A lysine on a β-strand marks this site on the DRBM domain of non-structural protein 1 from Rotavirus X. The starting antibody Fv meets both its charged tip and its backbone. The structures described here are all predictions, and each verdict on binding is computed from them rather than measured.

Target: NYIQLLNEHSQRYGFVQPTYEIIAVVSDGHHSYQCTCYYKDMKTQSTGPSKKNAKHQAAEQMFRHQCF

Starting design: VH: EVQLVQSGAEVKKPGESLKISCKGSGYTFTNHEIGWVRQMPGKGLEWMGDILVVDSITTYSEKFKVQVTISADKSISTAYLQWSSLKASDTAMYYCARDNSPNPYSATSYYDYWGQGTLVTVSS VL: DIVMTQTPLSLSVTPGQPASISCRSSQSLFQPYRGNLLHWYLQKPGQSPQLLIYKASNRASGVPDRFSGSGSGTDFTLKISRVEAEDVGVYYCSQTRRPLPTFGQGTKVEIK

A model of the two together, with the target as the first chain:
């Protein structure tokens, strides 16, 4: 659970927790969601078929930049 | 040396399609977002949308999201703004601009370089 | 959407005199680690917009020091300590705090 892992990272290192901005988008006639994750001075963006999926993907991308 | 060069002015009729371009040079195109801004005659600036070039992720203003399509071709460092059917109300100056970021994951998003503008005139 | 309100919308200034432009946002533009995400642009007659000030108070490269920005949260000011003929144009504030950037209405500055 990358959302939880990022929260744990913020607690370990004393950072303000990540924030997430989600908007609905239309792509190829299908409704989907775009999530932007902000953490420290970085952002990651992902799209997915649900808010939860888009958020999880954005968090995963962000976590890779923090712990890689 | 950073430049954004836009395609030339267009005179079109209602119902016609149009694709205008914005070619970036002097920097790593895939590190940045390209935004599109409309300015109607005698009016202020309106943000239309942008594209995160590396992943081709587009974001649109609510006003424009069904009106235009934003895209990019990484191989020629070019972003595009496209209408499938122009209206007289689309008559305006259209600017592209790039954000100031050292990589596609930076959260700093303000426009440090702008194209020269493309005047689109749509008349019956 | 965050609404950006500029005052005044028009300003006529005698050369050499100071000018001040206000920009107010409907929500705070401050974000931890990113600062106050309010930027100022100048569009000179017949030209594209150009960046003057970023993140409320930082002058862009090549911008004369007679231009300064200040403010935080929802209330921001652009000042020109001594207006010159080349400063004529329309000044816009813009926010990038949310994924949907917005511009103020613009402030037209003219020389008297």
């Amino acid at each position: 659970n990358y959302i939880q892992l990022l929260n744990e990272h913020s607690q370990r290192y004393g950072f303000v927790q990540p924030t997430y901005e989600i908007i609905a988008v239309v792509s190829d006639g299908h409704h989907s969601y775009q999530c932007t994750c902000y953490y420290k001075d970085m952002k990651t963006q992902s799209t997915g078929p649900s808010k939860k999926n888009a958020k999880h993907q954005a968090a995963e991308q962000m976590f890779r930049h923090q712990c890689f | 040396e950073v430049q954004l060069v836009q395609s030339g002015a267009e005179v079109k009729k209602p119902g016609e399609s149009l694709k205008i371009s914005c070619k970036g040079s002097g920097y790593t195109f895939t590190n940045h977002e390209i935004g599109w801004v409309r300015q109607m005659p005698g009016k202020g600036l309106e943000w239309m949308g942008d594209i995160l070039v590396v992943d081709s992720i587009t974001t649109y203003s609510e006003k424009f999201k069904v009106q235009v399509t934003i895209s990019a071709d990484k191989s020629i460092s070019t972003a595009y703004l496209q209408w499938s059917s122009l209206k007289a109300s689309d008559t305006a100056m259209y600017y592209c601009a790039r954000d100031n970021s050292p990589n596609p994951y930076s959260a700093t998003s303000y426009y440090d370089y702008w194209g020269q503008g493309t005047l689109v005139t749509v008349s019956s | 959407d965050i609404v950006m309100t500029q005052t005044p919308l028009s300003l006529s200034v005698t050369p050499g005199q100071p000018a001040s432009i206000s920009c107010r946002s409907s929500q705070s533009l401050f974000q931890p680690y990113r600062g106050n995400l309010l930027h100022w642009y100048l569009q000179k007659p017949g030209q594209s917009p150009q960046l003057l000030i970023y993140k409320a108070s930082n002058r862009a490269s090549g911008v004369p020091d007679r231009f300064s920005g200040s403010g935080s949260g929802t209330d921001f000011t652009l000042k020109i300590s001594r207006v010159e003929a080349e400063d004529v144009g329309v000044y816009y504030c813009s926010q990038t705090r949310r994924p949907l950037p917005t511009f103020g209405q613009g402030t037209k500055v003219e020389i008297k």

Numbering runs sequentially along each chain. Binder residues are labelled heavy or light, and unlabelled residues belong to the target. At the outset, the lysine, K43, pairs with heavy E33 and heavy Y105, while heavy CDR-H2 lies against Q34 and Q45. The light chain covers F15, V16, Y38 and K40 with CDR-L1, and E21 with CDR-L3. Each trial alters the best design so far, called the baseline.

Trial 1, heavy D112A in CDR-H3, ranks higher than the starting design and becomes the baseline. Neither aspartate nor alanine keeps any lasting contact with the target. The benefit may be indirect, through loop conformation or the removal of a negative charge.

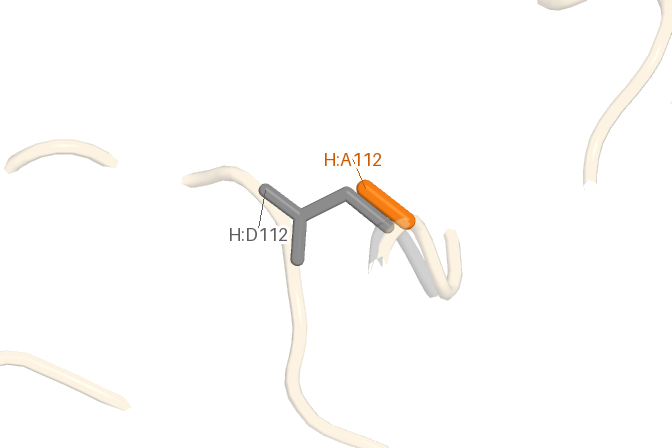
Heavy D112A has no target residue near enough to draw; close-ups show the old side chain in gray, the new one in orange and target residues in blue. Here and below, any dashes link polar atoms that lie close in one sampled model; only those that persist from model to model count as bonds in the text.

Trial 2 adds heavy S109G, also in CDR-H3, giving a better predicted binder that is carried forward. Neither residue engages the target steadily, but the surroundings shift. Heavy A107 gives up its packing against Y38 and M42 and its backbone hydrogen bond with D41. Light Q31 settles onto Y38, and light R34 approaches the similarly charged K43. These exchanges are not obviously favorable, though glycine may let the loop adopt an easier conformation.

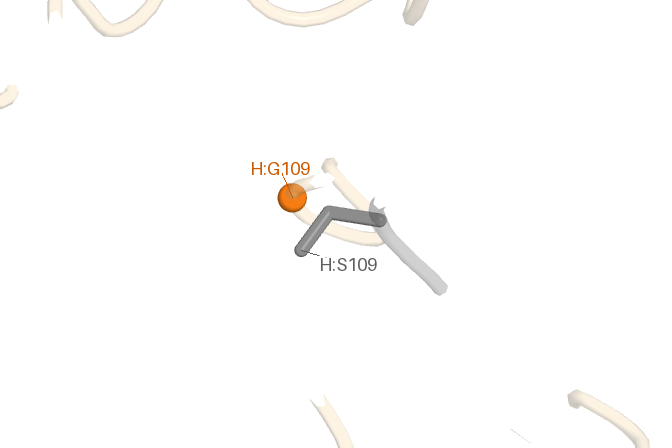
Heavy S109G, with no target residue close enough to show.

In trial 3, heavy E33W in CDR-H1 is predicted to be severely damaging. The glutamate forms a salt bridge with K43, whereas the tryptophan variant cannot be placed on the target with confidence. Both the lost charge pairing and the bulk of the indole could contribute.

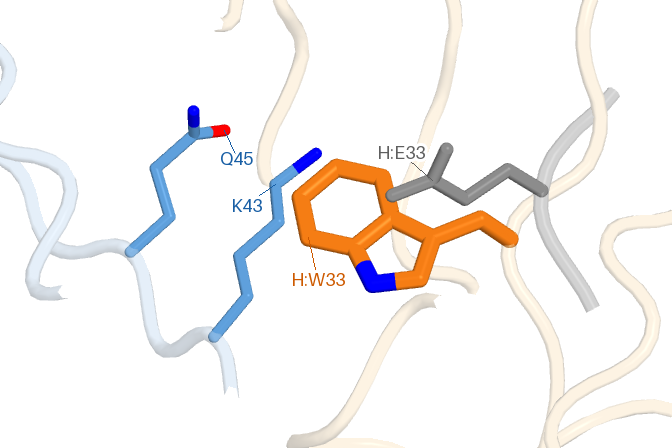
Heavy E33W beside target K43 and Q45.

Trial 4, heavy T59N in CDR-H2, ranks lower. Threonine hydrogen-bonds to Q34 and Q45 in this baseline, and so does asparagine, so the contacts leave the decline unexplained.

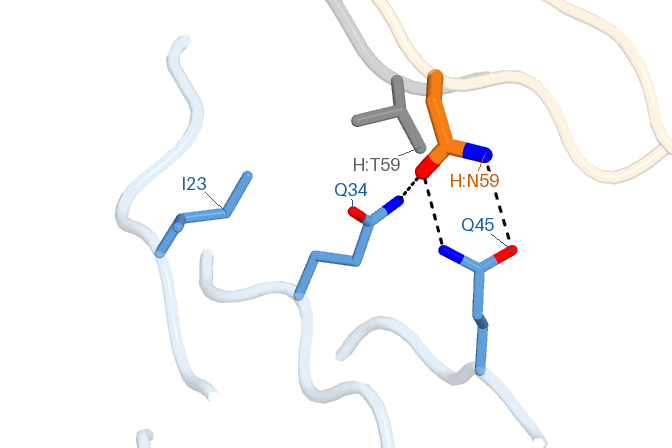
Heavy T59N with target I23, Q34 and Q45.

Trial 5 makes heavy Y105L in CDR-H3 and yields a much poorer predicted binder. Tyrosine rests against M42 and the helix residue H65 while its backbone bonds to that of K43. Leucine retains the bond and H65 but loses M42, and light Y33 picks up a contact with D41. The broad ring probably covers this surface better than a branched aliphatic group.

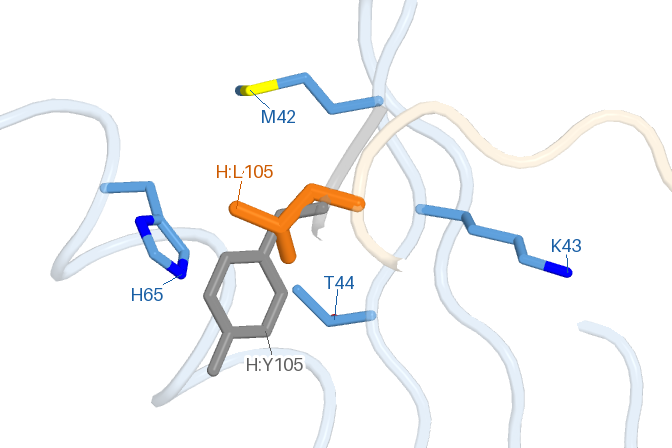
Heavy Y105L near target M42, K43, T44 and H65.

Heavy S106D, at the next loop position, is predicted in trial 6 to destabilize the complex greatly. Serine only grazes D41 and M42, and with aspartate no reliable binding arrangement emerges. Repulsion from the acidic D41 is a plausible cause.

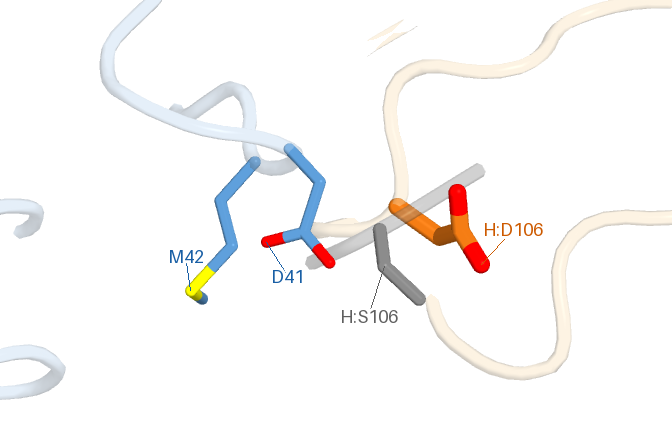
Heavy S106D beside target D41 and M42.

Trial 7, light Q31W in CDR-L1, ranks far lower. Tryptophan lies against Y38, as glutamine does, and adds a hydrogen bond to the K40 backbone. Heavy A107 regains its bond with D41 and touches K43, while light R34 is no longer close to that lysine. These apparently helpful changes do not account for the result; accommodating the large ring may carry a cost.

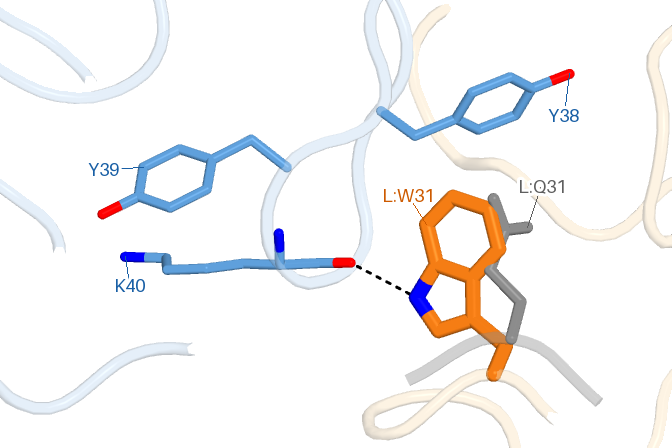
Light Q31W with target Y38, Y39 and K40.

In trial 8, light P99T in CDR-L3 is predicted to be advantageous and joins the baseline. Proline simply leans on E21. Threonine hydrogen-bonds to E21 through both backbone and side chain, and also to T36, although light R98 loses its salt bridge with E21. Replacing proline supplies a backbone NH as well as a hydroxyl, and these donors probably suit the polar face of the strands.

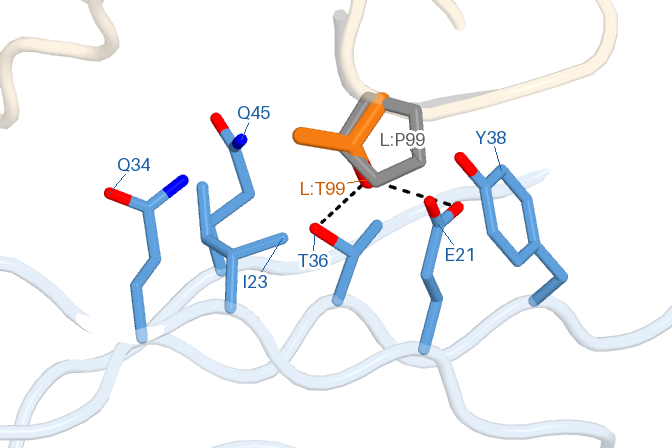
Light P99T among target E21, I23, Q34, T36, Y38 and Q45.

Trial 9, heavy Y105Q, produces a poorer predicted binder. Glutamine preserves the packing with M42 and H65 and the backbone bond to K43. Since the partners are unchanged, the difference may lie in how well a flexible, polar side chain fits them compared with a flat ring.

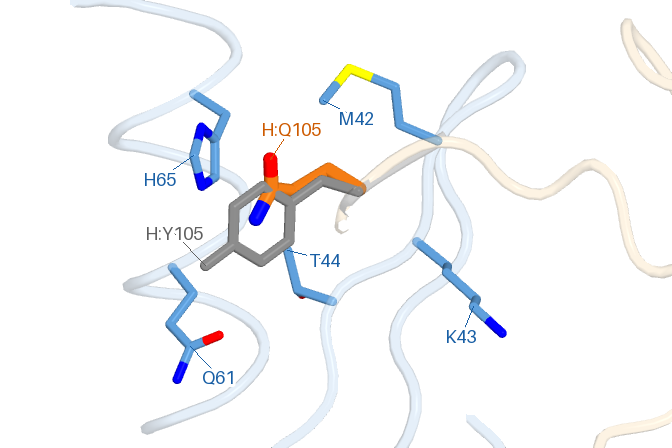
Heavy Y105Q near target M42, K43, Q61 and H65.

With heavy A107Y in CDR-H3, trial 10 falls far below the baseline. Alanine now just brushes K43. Tyrosine presses against Y38 and K43 and restores the backbone bond with D41, while Y38 loses its contact with light R34 and gains a hydrogen bond to light T99. The ring may disturb the light chain's fit around Y38.

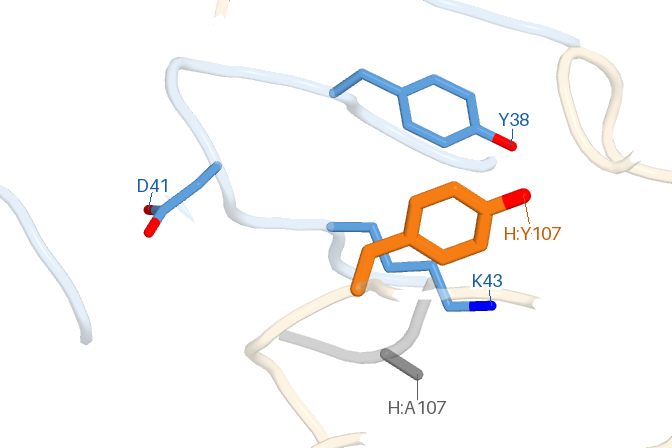
Heavy A107Y with target Y38, D41 and K43.

Trial 11 introduces light Y33H in CDR-L1, which is predicted to destabilize the complex. Tyrosine nestles against the loop residues F15, V16 and K40 and hydrogen-bonds to the V16 backbone. Histidine keeps F15 and K40 but loses V16, probably because it lacks the reach of the phenol.

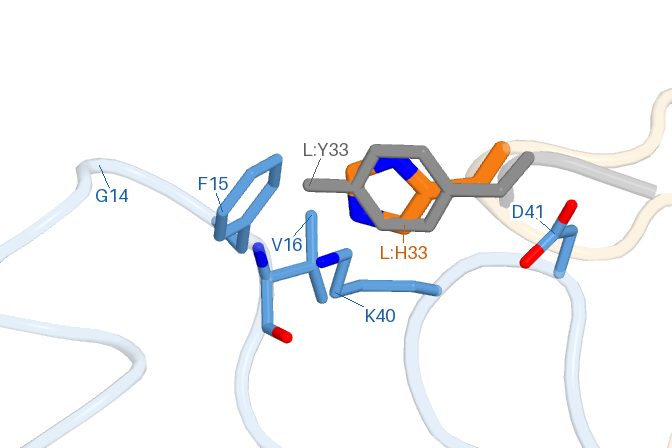
Light Y33H beside target F15, V16 and K40.

Light Y33M, in trial 12, is a much poorer predicted binder. Of the tyrosine's contacts, methionine retains only K40. Together with the histidine result, this suggests that a ring secures F15, while tyrosine's length and hydroxyl add V16.

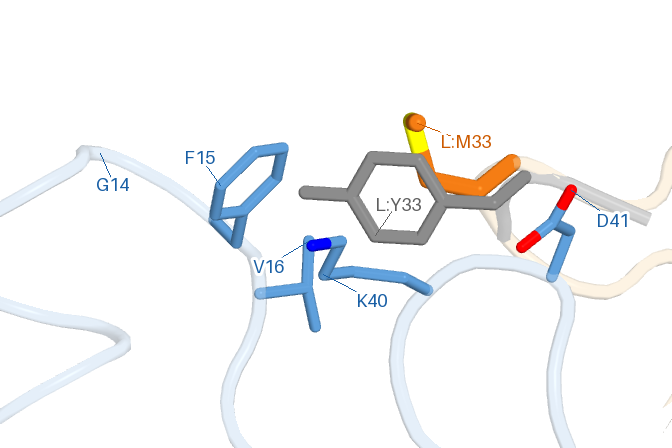
Light Y33M beside target F15, V16 and K40.

Trial 13, light T99F, is predicted to be strongly damaging. Phenylalanine trades the hydrogen bonds to E21 and T36 for packing against E21 and I23. Elsewhere, heavy I57 meets Q34, heavy A107 returns to Y38 and D41, and light Q31 leaves Y38. Like the comparison with proline, this points to a preference for a small polar partner near E21.

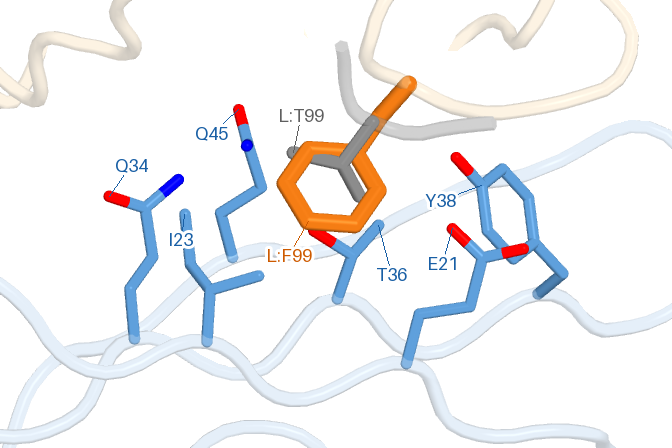
Light T99F among target E21, I23, T36 and Y38.

In trial 14, heavy A107E ranks far lower. Glutamate lies against K43, which alanine scarcely reaches, but no salt bridge appears. The contact alone does not explain the loss. Since tyrosine also fares badly here, the position probably favors a small side chain.

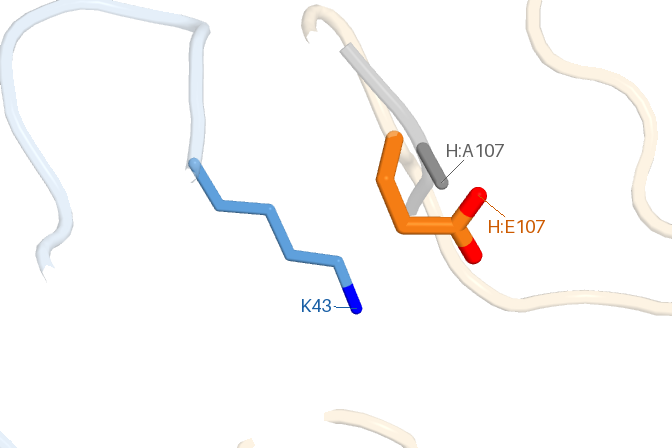
Heavy A107E next to target K43.

Trial 15, heavy T59V, is predicted to destabilize the complex markedly. Threonine's hydrogen bond to Q34 disappears, leaving valine in only glancing contact with I23, Q34 and Q45. The two side chains are nearly the same shape, which implicates the hydroxyl. Asparagine's milder loss on an earlier baseline, with hydrogen bonding intact, fits that reading.

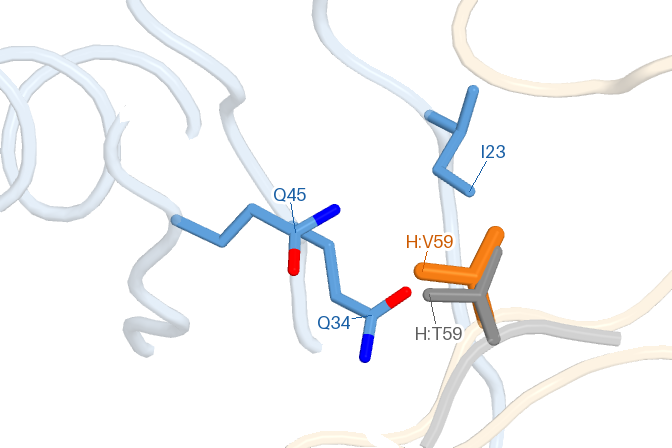
Heavy T59V with target I23, Q34 and Q45.

Trial 16 repeats heavy Y105L, now on the baseline containing light T99, and it ranks lower. This time leucine keeps M42 as well as H65 and the K43 backbone bond, which may be why the penalty is smaller than in trial 5. As with glutamine, reaching the same partners does not appear to replace the aromatic ring.

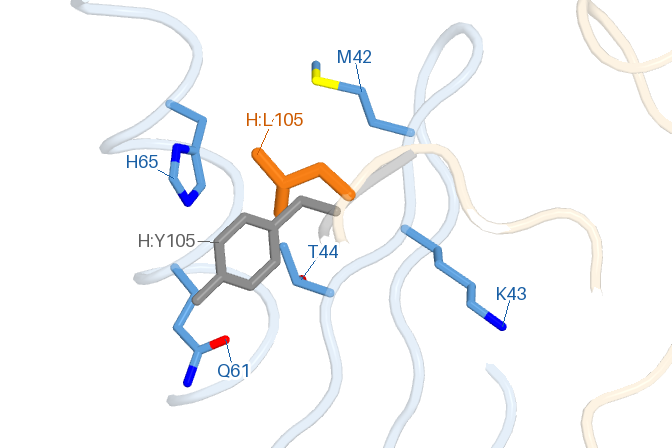
Heavy Y105L near target M42, K43, Q61 and H65.

The best design overall is that of trial 8, heavy D112A + heavy S109G + light P99T. It ranks far higher than the start, and its interface is predicted with confidence.

Final design: VH: EVQLVQSGAEVKKPGESLKISCKGSGYTFTNHEIGWVRQMPGKGLEWMGDILVVDSITTYSEKFKVQVTISADKSISTAYLQWSSLKASDTAMYYCARDNSPNPYSATGYYAYWGQGTLVTVSS VL: DIVMTQTPLSLSVTPGQPASISCRSSQSLFQPYRGNLLHWYLQKPGQSPQLLIYKASNRASGVPDRFSGSGSGTDFTLKISRVEAEDVGVYYCSQTRRTLPTFGQGTKVEIK

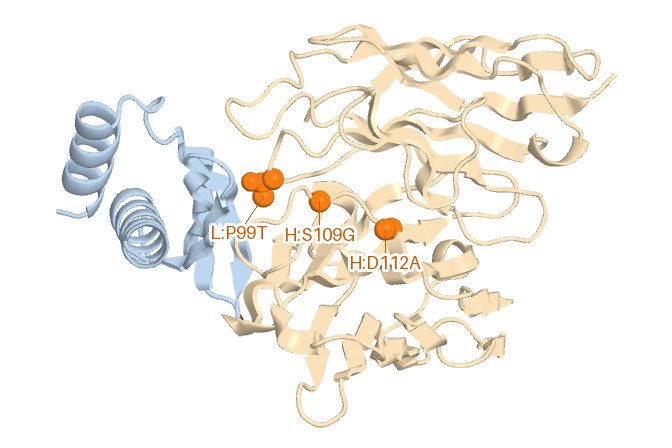
The whole final complex, with the target in pale blue, the binder in pale orange and side chains that differ from the start as orange spheres.

The predictions favor a binder that meets K43 with a carboxylate at heavy 33 and a backbone hydrogen bond from heavy 105. They favor tyrosine both at heavy 105, over M42 and H65, and at light 33, against F15, V16 and K40. On the polar strands they prefer threonine, at heavy 59 for Q34 and at light 99 for E21 and T36. Away from direct contact, glycine at heavy 109 and alanine at heavy 112 are preferred.

The substitutions to avoid, by the same predictions, are acids at heavy 106 or 107, large rings at heavy 33, heavy 107 or light 31, and nonpolar replacements for either threonine. Several of these add contacts yet rank far lower, so this site appears to reward well-placed hydrogen bonds and a compact fit more than extra bulk.